# Minibinder design review: a DUF1870 family protein

The target is a DUF1870 family protein from Alloscardovia omnicolens.

Target sequence: MNPAEFRLIRSILGSSRDELATYFHVNATSVLRWENGKYAIPDDVAAAMRLKLVMYNEALNLTINEYTATTPINQPITLTLWRSSTQYKKHNETNEQSYGEYIAFHAQLYKQLTHDGYTVIVNYYE

Starting binder: MKKEKLQKQMEKFFERVLKEAEEEWKKLEDASDSDDDDGDGRRFSKKEFIPIIRSWFKSFMDLFEQHLRQRKKRQ

The two are predicted to dock like this:
Amino acid sequence: MNPAEFRLIRSILGSSRDELATYFHVNATSVLRWENGKYAIPDDVAAAMRLKLVMYNEALNLTINEYTATTPINQPITLTLWRSSTQYKKHNETNEQSYGEYIAFHAQLYKQLTHDGYTVIVNYYE
Amino acid sequence: MKKEKLQKQMEKFFERVLKEAEEEWKKLEDASDSDDDDGDGRRFSKKEFIPIIRSWFKSFMDLFEQHLRQRKKRQ
């Protein structure tokens, strides 16, 4: 994995450098240096990033299939999102996924459902 | 959605993830046996790698389950 690929995968996942540093038990500076090419990306970090993307894609596919299998094409799909990181964390205390990762996932869900021809209505929880 | 359908989907997903994690770990072991002594190029032992993968799996399954609960409440 080269620095550019690492940056693209991190962008798809919606992970901040600080969040990856926490996951990998390193300083955020190390993640920055992987992305700018100052340090070689460890092979186990690269494998972990690829596996995270696999899990992201599978969860996304399961979620898309749940909506499309149960919703006629002429019926709108409603996605309701947590409005902020604070609200998200309050209601998802046991989930290690960050708000940025949560939002990136829902951006792709919205994109794919609209690409499939559904009208998608997006709201925030109060 | 029925609990048995959801449970089967989650079990299939989990089996695929574990299989792929084991395959990736074997590739890492093979690379670590190269003629280069590059111990600094690794961040994880096997004992650290698998728990990280399990933690991410749980996070994605929790996300999927939230959508299932939202869909169920609209019935």

All structures here are computed, so every effect on binding is a prediction rather than a measurement.

## 1. Glu20Val + Phe57Trp + Gln66Asn

Relative to the starting binder, our first working design, this mutant seems to leave predicted complex formation unaffected. Val20, in the binder's first helix, gains packing on target Leu51. In the second helix, Trp57 keeps phenylalanine's contact with target Met55, while the shorter Asn66 loses a hydrogen bond to target Asn92. Gain and loss may cancel, and the working design stays.

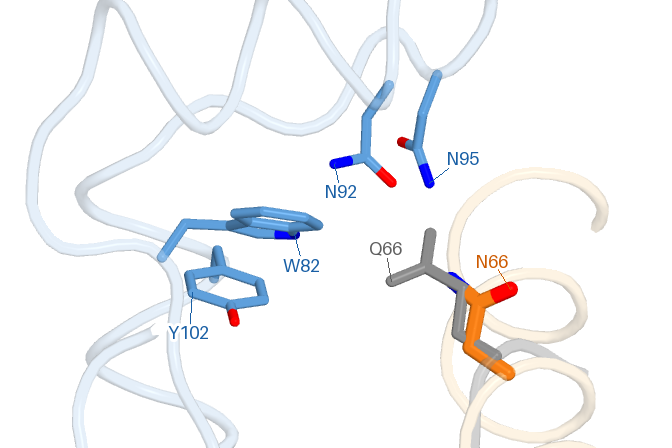
Gln66Asn near target Asn92 and Asn95, with the old side chain gray, the new one orange and target residues blue. In every panel, a dashed line is a polar contact in that particular model; the text counts only contacts that most of the models share.

## 2. Trp56Tyr + Leu63Ala + His67Leu

This mutant is predicted to perform worse than the working design. Trp56 spans target Tyr23, Phe24, Ala48, Lys52 and Met55, whereas tyrosine reaches only the last two. Ala63 gives up target Tyr102 and Phe105, and Leu67 loses histidine's hydrogen bonds to target Tyr67 and His106. Reduced hydrophobic burial is a plausible cause.

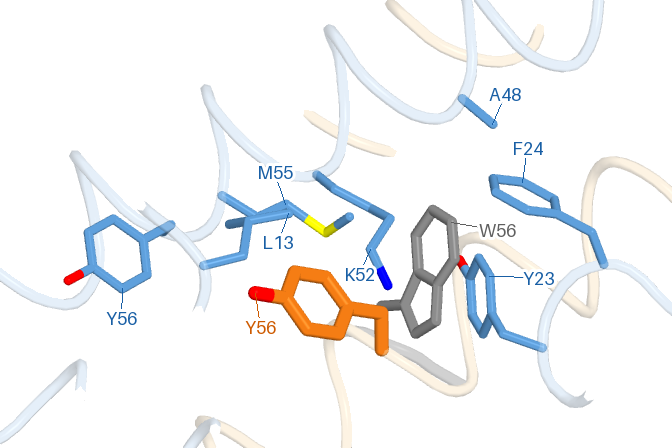
Trp56Tyr among target Tyr23, Phe24, Ala48, Lys52 and Met55.

## 3. Lys2Arg + Ile52Leu + Arg71His

Applied to the working design, these changes favor predicted binding. Arg2 forms a salt bridge with target Glu66, and Leu52 packs on target Phe24, where neither predecessor held a firm contact. His71 keeps arginine's contacts with target Tyr67 and Thr70, trading a hydrogen bond to Thr71 for packing on Glu66. Any of them could contribute, and all three carry forward.

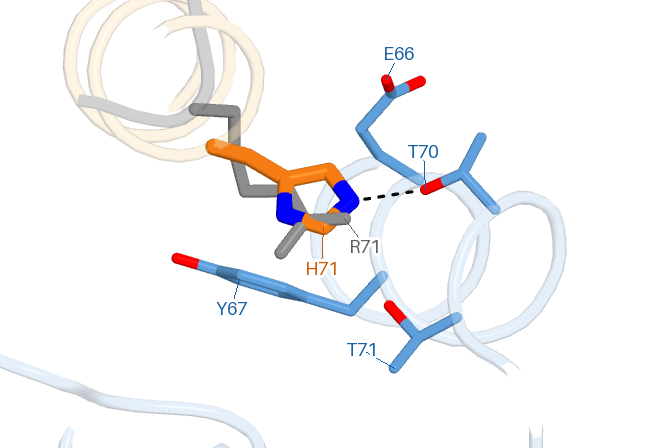
Arg71His beside target Glu66, Tyr67, Thr70 and Thr71.

## 4. Arg43Ile + Phe64Val + His67Leu

Predicted binding improves over the working design. In the binder's loop, Ile43 exchanges arginine's contacts with target His25 and Val26 for Phe24, keeping Pro42 and Val45, a greasy patch that suits isoleucine. Val64 shifts from target Leu62 and Thr63 to Ala59. Leu67 packs on target Thr63, Phe105 and His106, suggesting that mutant 2 suffered mainly from its other changes. This mutant becomes the working design.

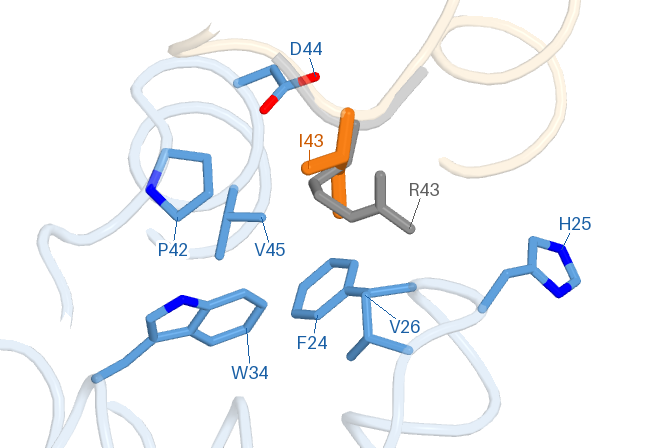
Arg43Ile with target Phe24, Val26, Pro42 and Val45.

## 5. Phe44His + His71Phe + Gln75Leu

Relative to the working design, this mutant seems to disfavor complex formation in the model. His44 loses phenylalanine's packing on target Phe24 and Asp44, along with a backbone hydrogen bond. Phe71 still meets target Tyr67, but its nonpolar ring cannot hydrogen-bond to Thr70 and Thr71. The binder's terminal residue 75 remains peripheral, so the first two changes are likelier causes.

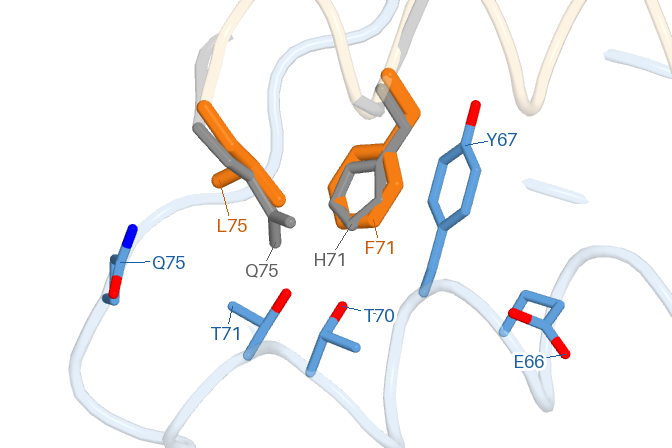
His71Phe and Gln75Leu near target Tyr67, Thr70, Thr71 and Gln75.

## 6. Leu68Arg + His71Gln + Arg74Asn

This mutant is expected to perform on par with the working design, which stays. Gln71 preserves the hydrogen bonds to target Thr70 and Thr71, suggesting that polarity matters more here than a ring. Arg68 retains only target Glu66 among leucine's partners, and Asn74 hydrogen-bonds to the backbone of target Thr78 instead of to Thr80.

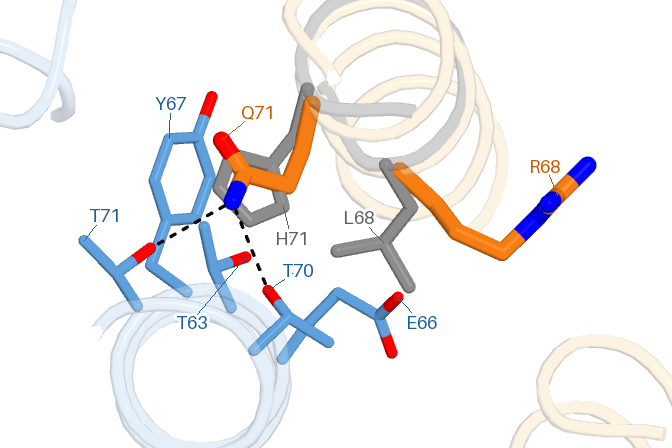
His71Gln and Leu68Arg beside target Thr63, Glu66, Tyr67, Thr70 and Thr71.

## 7. Arg42Asn + Phe49Val + Ser55Asn

Applied to the working design, these changes strongly disfavor predicted binding. Phe49, early in the second helix, covers target Asp44, Ala47, Ala48 and Leu51, and valine holds none of them. Asn55 loses serine's hydrogen bond to target Glu96, while Asn42 adds one to the backbone of target Asp44. The missing ring probably costs most, as binder Trp56 also loses packing.

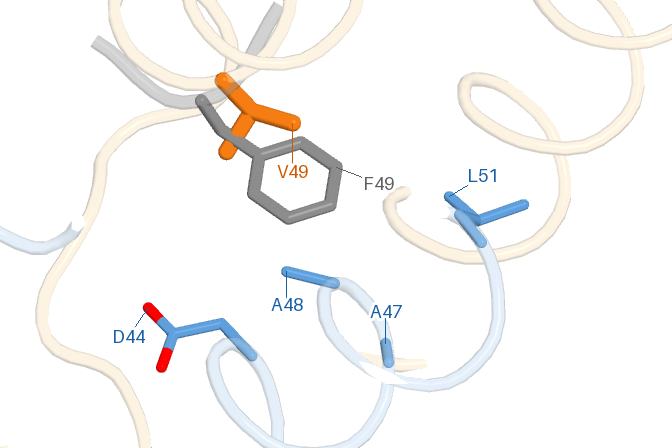
Phe49Val facing target Asp44, Ala47, Ala48 and Leu51.

## 8. Leu28Ile + Asp40Ala + Leu68Val

Predicted binding improves over the working design. The loop's Asp40 has no stable contact, but Ala40 makes a backbone hydrogen bond to target Asp43, perhaps because removing a negative charge eases approach to this acidic patch. Ile28 keeps leucine's packing on target Asp43 and Asp44, while Val68 retains only target Glu66. All three carry forward, their individual effects unresolved.

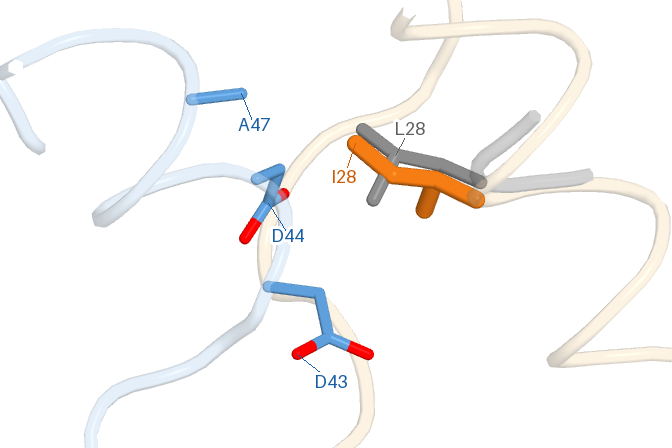
Leu28Ile beside target Asp43, Asp44 and Ala47.

## 9. Arg42Pro + Trp56Tyr + Leu63Ala

Relative to the working design, this mutant seems to disfavor modeled complex formation. Pro42 still packs on target Asp44, but Tyr56 loses target Phe24 and Ala48, and Ala63 loses target Tyr102 and Phe105. The echo of mutant 2 suggests that at least one of these two positions needs its larger hydrophobic side chain.

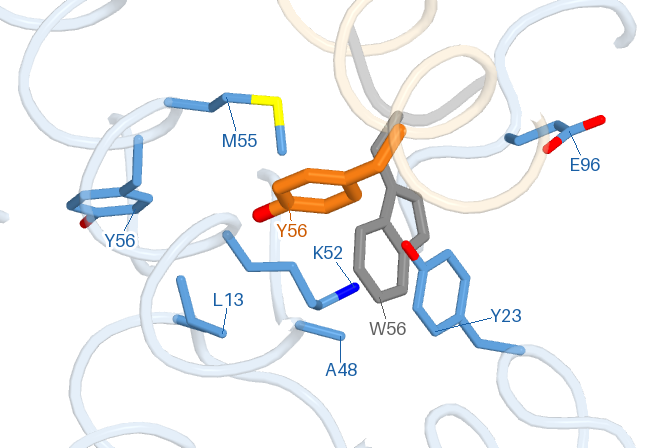
Trp56Tyr near target Tyr23, Ala48, Lys52 and Met55.

## 10. Ile53Gln + His71Phe + Gln75Pro

This mutant is predicted to perform worse than the working design. Gln53 puts a polar amide against hydrophobic target Leu51 and Met55, losing isoleucine's contact with Ala48. Phe71 again forfeits the hydrogen bonds to target Thr70 and Thr71, while Pro75 gives up only glancing contacts. Either of the first two changes could explain the decline.

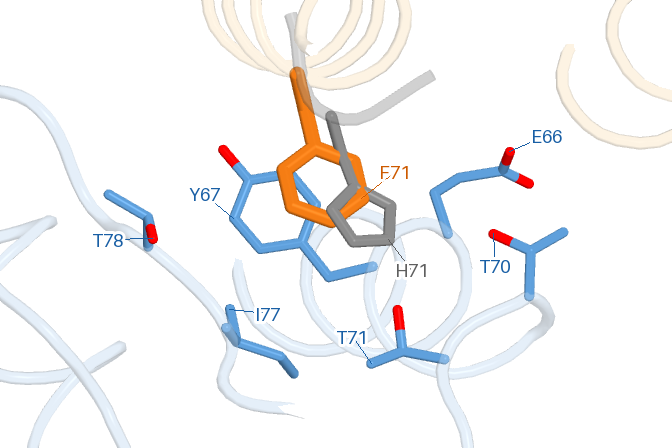
His71Phe beside target Tyr67, Thr70 and Thr71.

## 11. Val64Trp + Leu67Tyr + His71Tyr

Applied to the working design, these changes sharply disfavor predicted binding. Trp64 moves from target Ala59 to Leu62 and Thr63. Binder Tyr67 gains a hydrogen bond to target His106 but loses target Tyr67, and Tyr71 keeps both threonine hydrogen bonds. These contacts hardly explain so large a drop. The added bulk may crowd the interface, since binder Arg2 and Leu6 also lose packing.

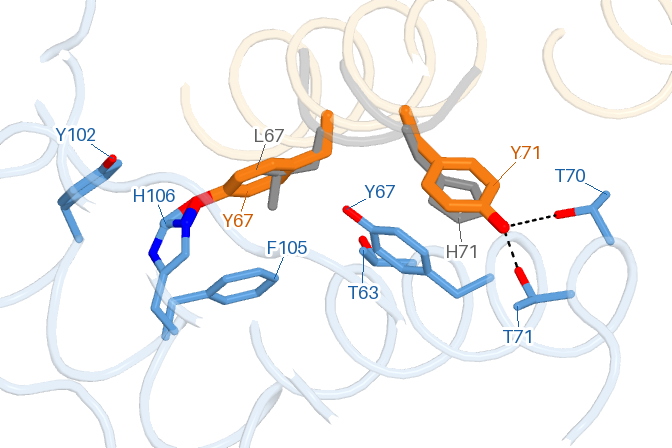
Leu67Tyr and His71Tyr with target Thr63, Tyr67, Thr70, Thr71, Phe105 and His106.

## 12. Ala21Val + Leu67Ile + Val68Asn

Predicted binding deteriorates versus the working design. Ile67 keeps leucine's packing partners but loses the backbone hydrogen bond to target Tyr67. As before, binder residue 21 only grazes target Leu51, and residue 68 meets target Glu66. The contacts change little, though isoleucine's branching or asparagine's low helix propensity may unsettle the second helix.

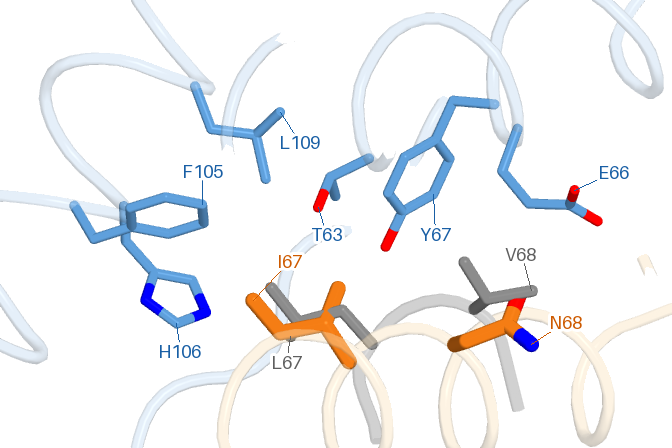
Leu67Ile and Val68Asn near target Thr63, Glu66, Tyr67, Phe105 and His106.

## 13. Glu20Asp + Asp38Val + Ile43Val

Relative to the working design, which stays, this mutant seems to leave predicted complex formation unaffected. Val43 keeps target Pro42, Val45 and the backbone hydrogen bond to Asp44, swapping Phe24 for Val26, so this patch appears to accept either branched hydrophobe. The shorter Asp20 withdraws from target Leu51, and binder residue 38 has no stable contact either way.

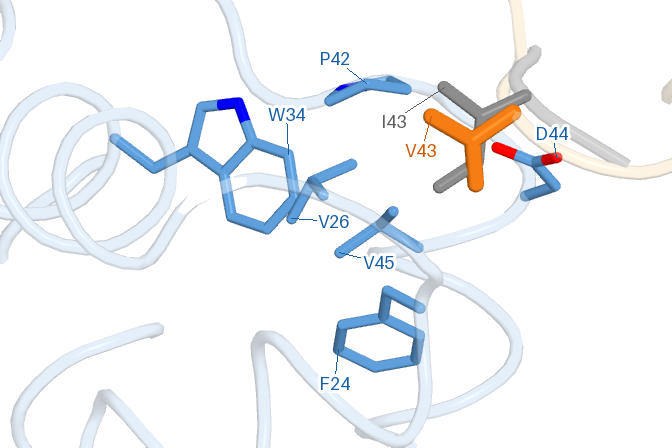
Ile43Val among target Phe24, Val26, Pro42 and Val45.

## 14. Arg2Lys + Gly41Asn + Phe60Met

This mutant is expected to perform on par with the working design, which again stays. Lys2 loses the salt bridge to target Glu66, suggesting that bridge is dispensable. Asn41 preserves glycine's backbone hydrogen bond with target Asp43. Flexible, hydrophobic Met60 keeps phenylalanine's packing on target Met55, Tyr56 and Ala59, exchanging Lys52 for Gln97.

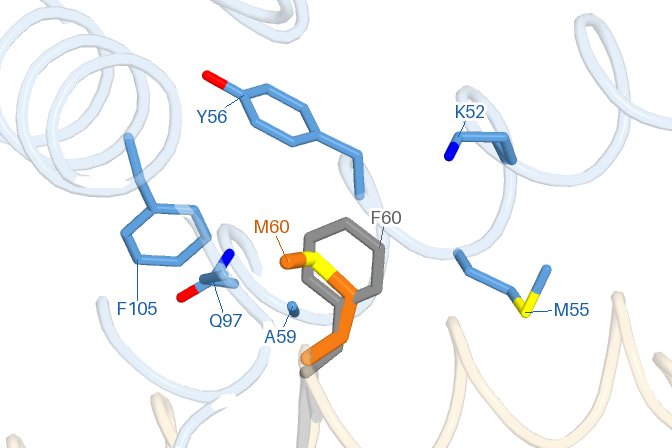
Phe60Met against target Met55, Tyr56, Ala59 and Gln97.

## 15. Leu6Val + Ser55Asp + Leu63Ala

Applied to the working design, these changes disfavor predicted binding. Val6 no longer reaches target Leu62. Asp55 loses serine's hydrogen bond to target Glu96, which may repel it. Ala63 again abandons target Tyr102 and Phe105, this time with binder Trp56 present, which supports a role for Leu63 without isolating it.

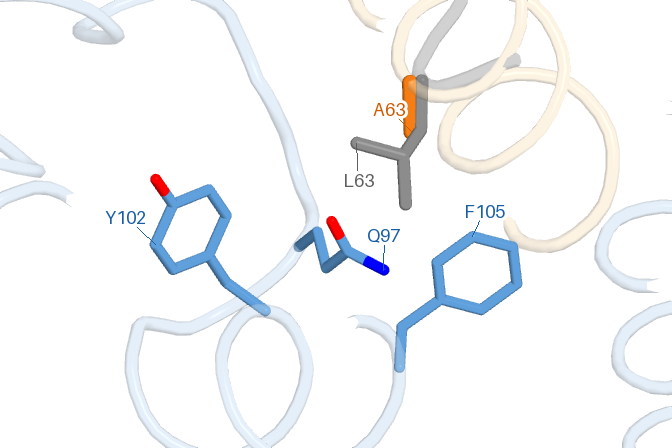
Leu63Ala near target Gln97, Tyr102 and Phe105.

## 16. Ile43Val + Phe49Leu + Val68Gln

Predicted binding deteriorates steeply versus the working design. Val43 makes the same contacts as in the neutral mutant 13, and Gln68 keeps valine's contact with target Glu66. Leu49, however, only brushes target Ala48, losing Asp44, Ala47 and Leu51. Together with mutant 7, this points to the loss of binder Phe49 as the likely cause.

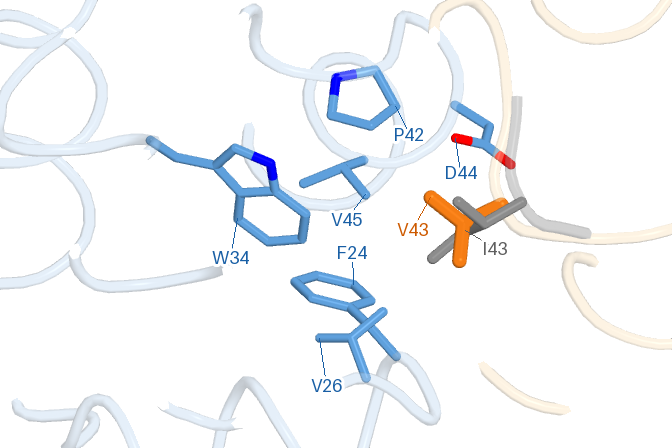
Ile43Val with target Val26, Pro42, Asp44 and Val45.

## The resulting design

The best design is mutant 8, which also carries the changes of mutants 3 and 4. It is predicted to bind far better than the starting binder, with a confidently modeled interface.

Final sequence: MRKEKLQKQMEKFFERVLKEAEEEWKKIEDASDSDDDDGAGRIFSKKEFIPLIRSWFKSFMDLVEQLVRQHKKRQ

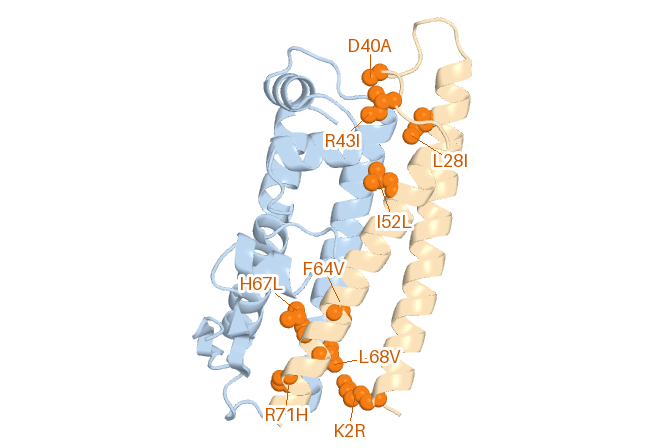
The final complex, with the target pale blue, the binder pale orange and side chains that differ from the start as orange spheres.

## What this target wants

Because changes come in groups, each preference is an inference. The predictions favor a hydrophobic second helix: Phe49 over target Ala47, Ala48 and Leu51, Trp56 between target Phe24 and Met55, Leu63 on target Tyr102 and Phe105, and Leu67 near target Phe105 and His106. Binder position 60 accepts phenylalanine or methionine. The first helix adds packing through Phe13 and Val17 on target Met55, though neither is varied.

In the binder's loop, they favor isoleucine or valine at 43, phenylalanine at 44, and backbone hydrogen bonds to target Asp43 and Asp44, possibly helped by an uncharged residue 40. At the polar edges, they favor Ser55 toward target Glu96, and histidine or glutamine at binder position 71 toward target Thr70 and Thr71.

The predictions argue against shrinking binder Phe49 above all, and against crowding large aromatics into positions 64, 67 and 71 together. They also discourage trimming Trp56 or Leu63, and placing a nonpolar ring at 71.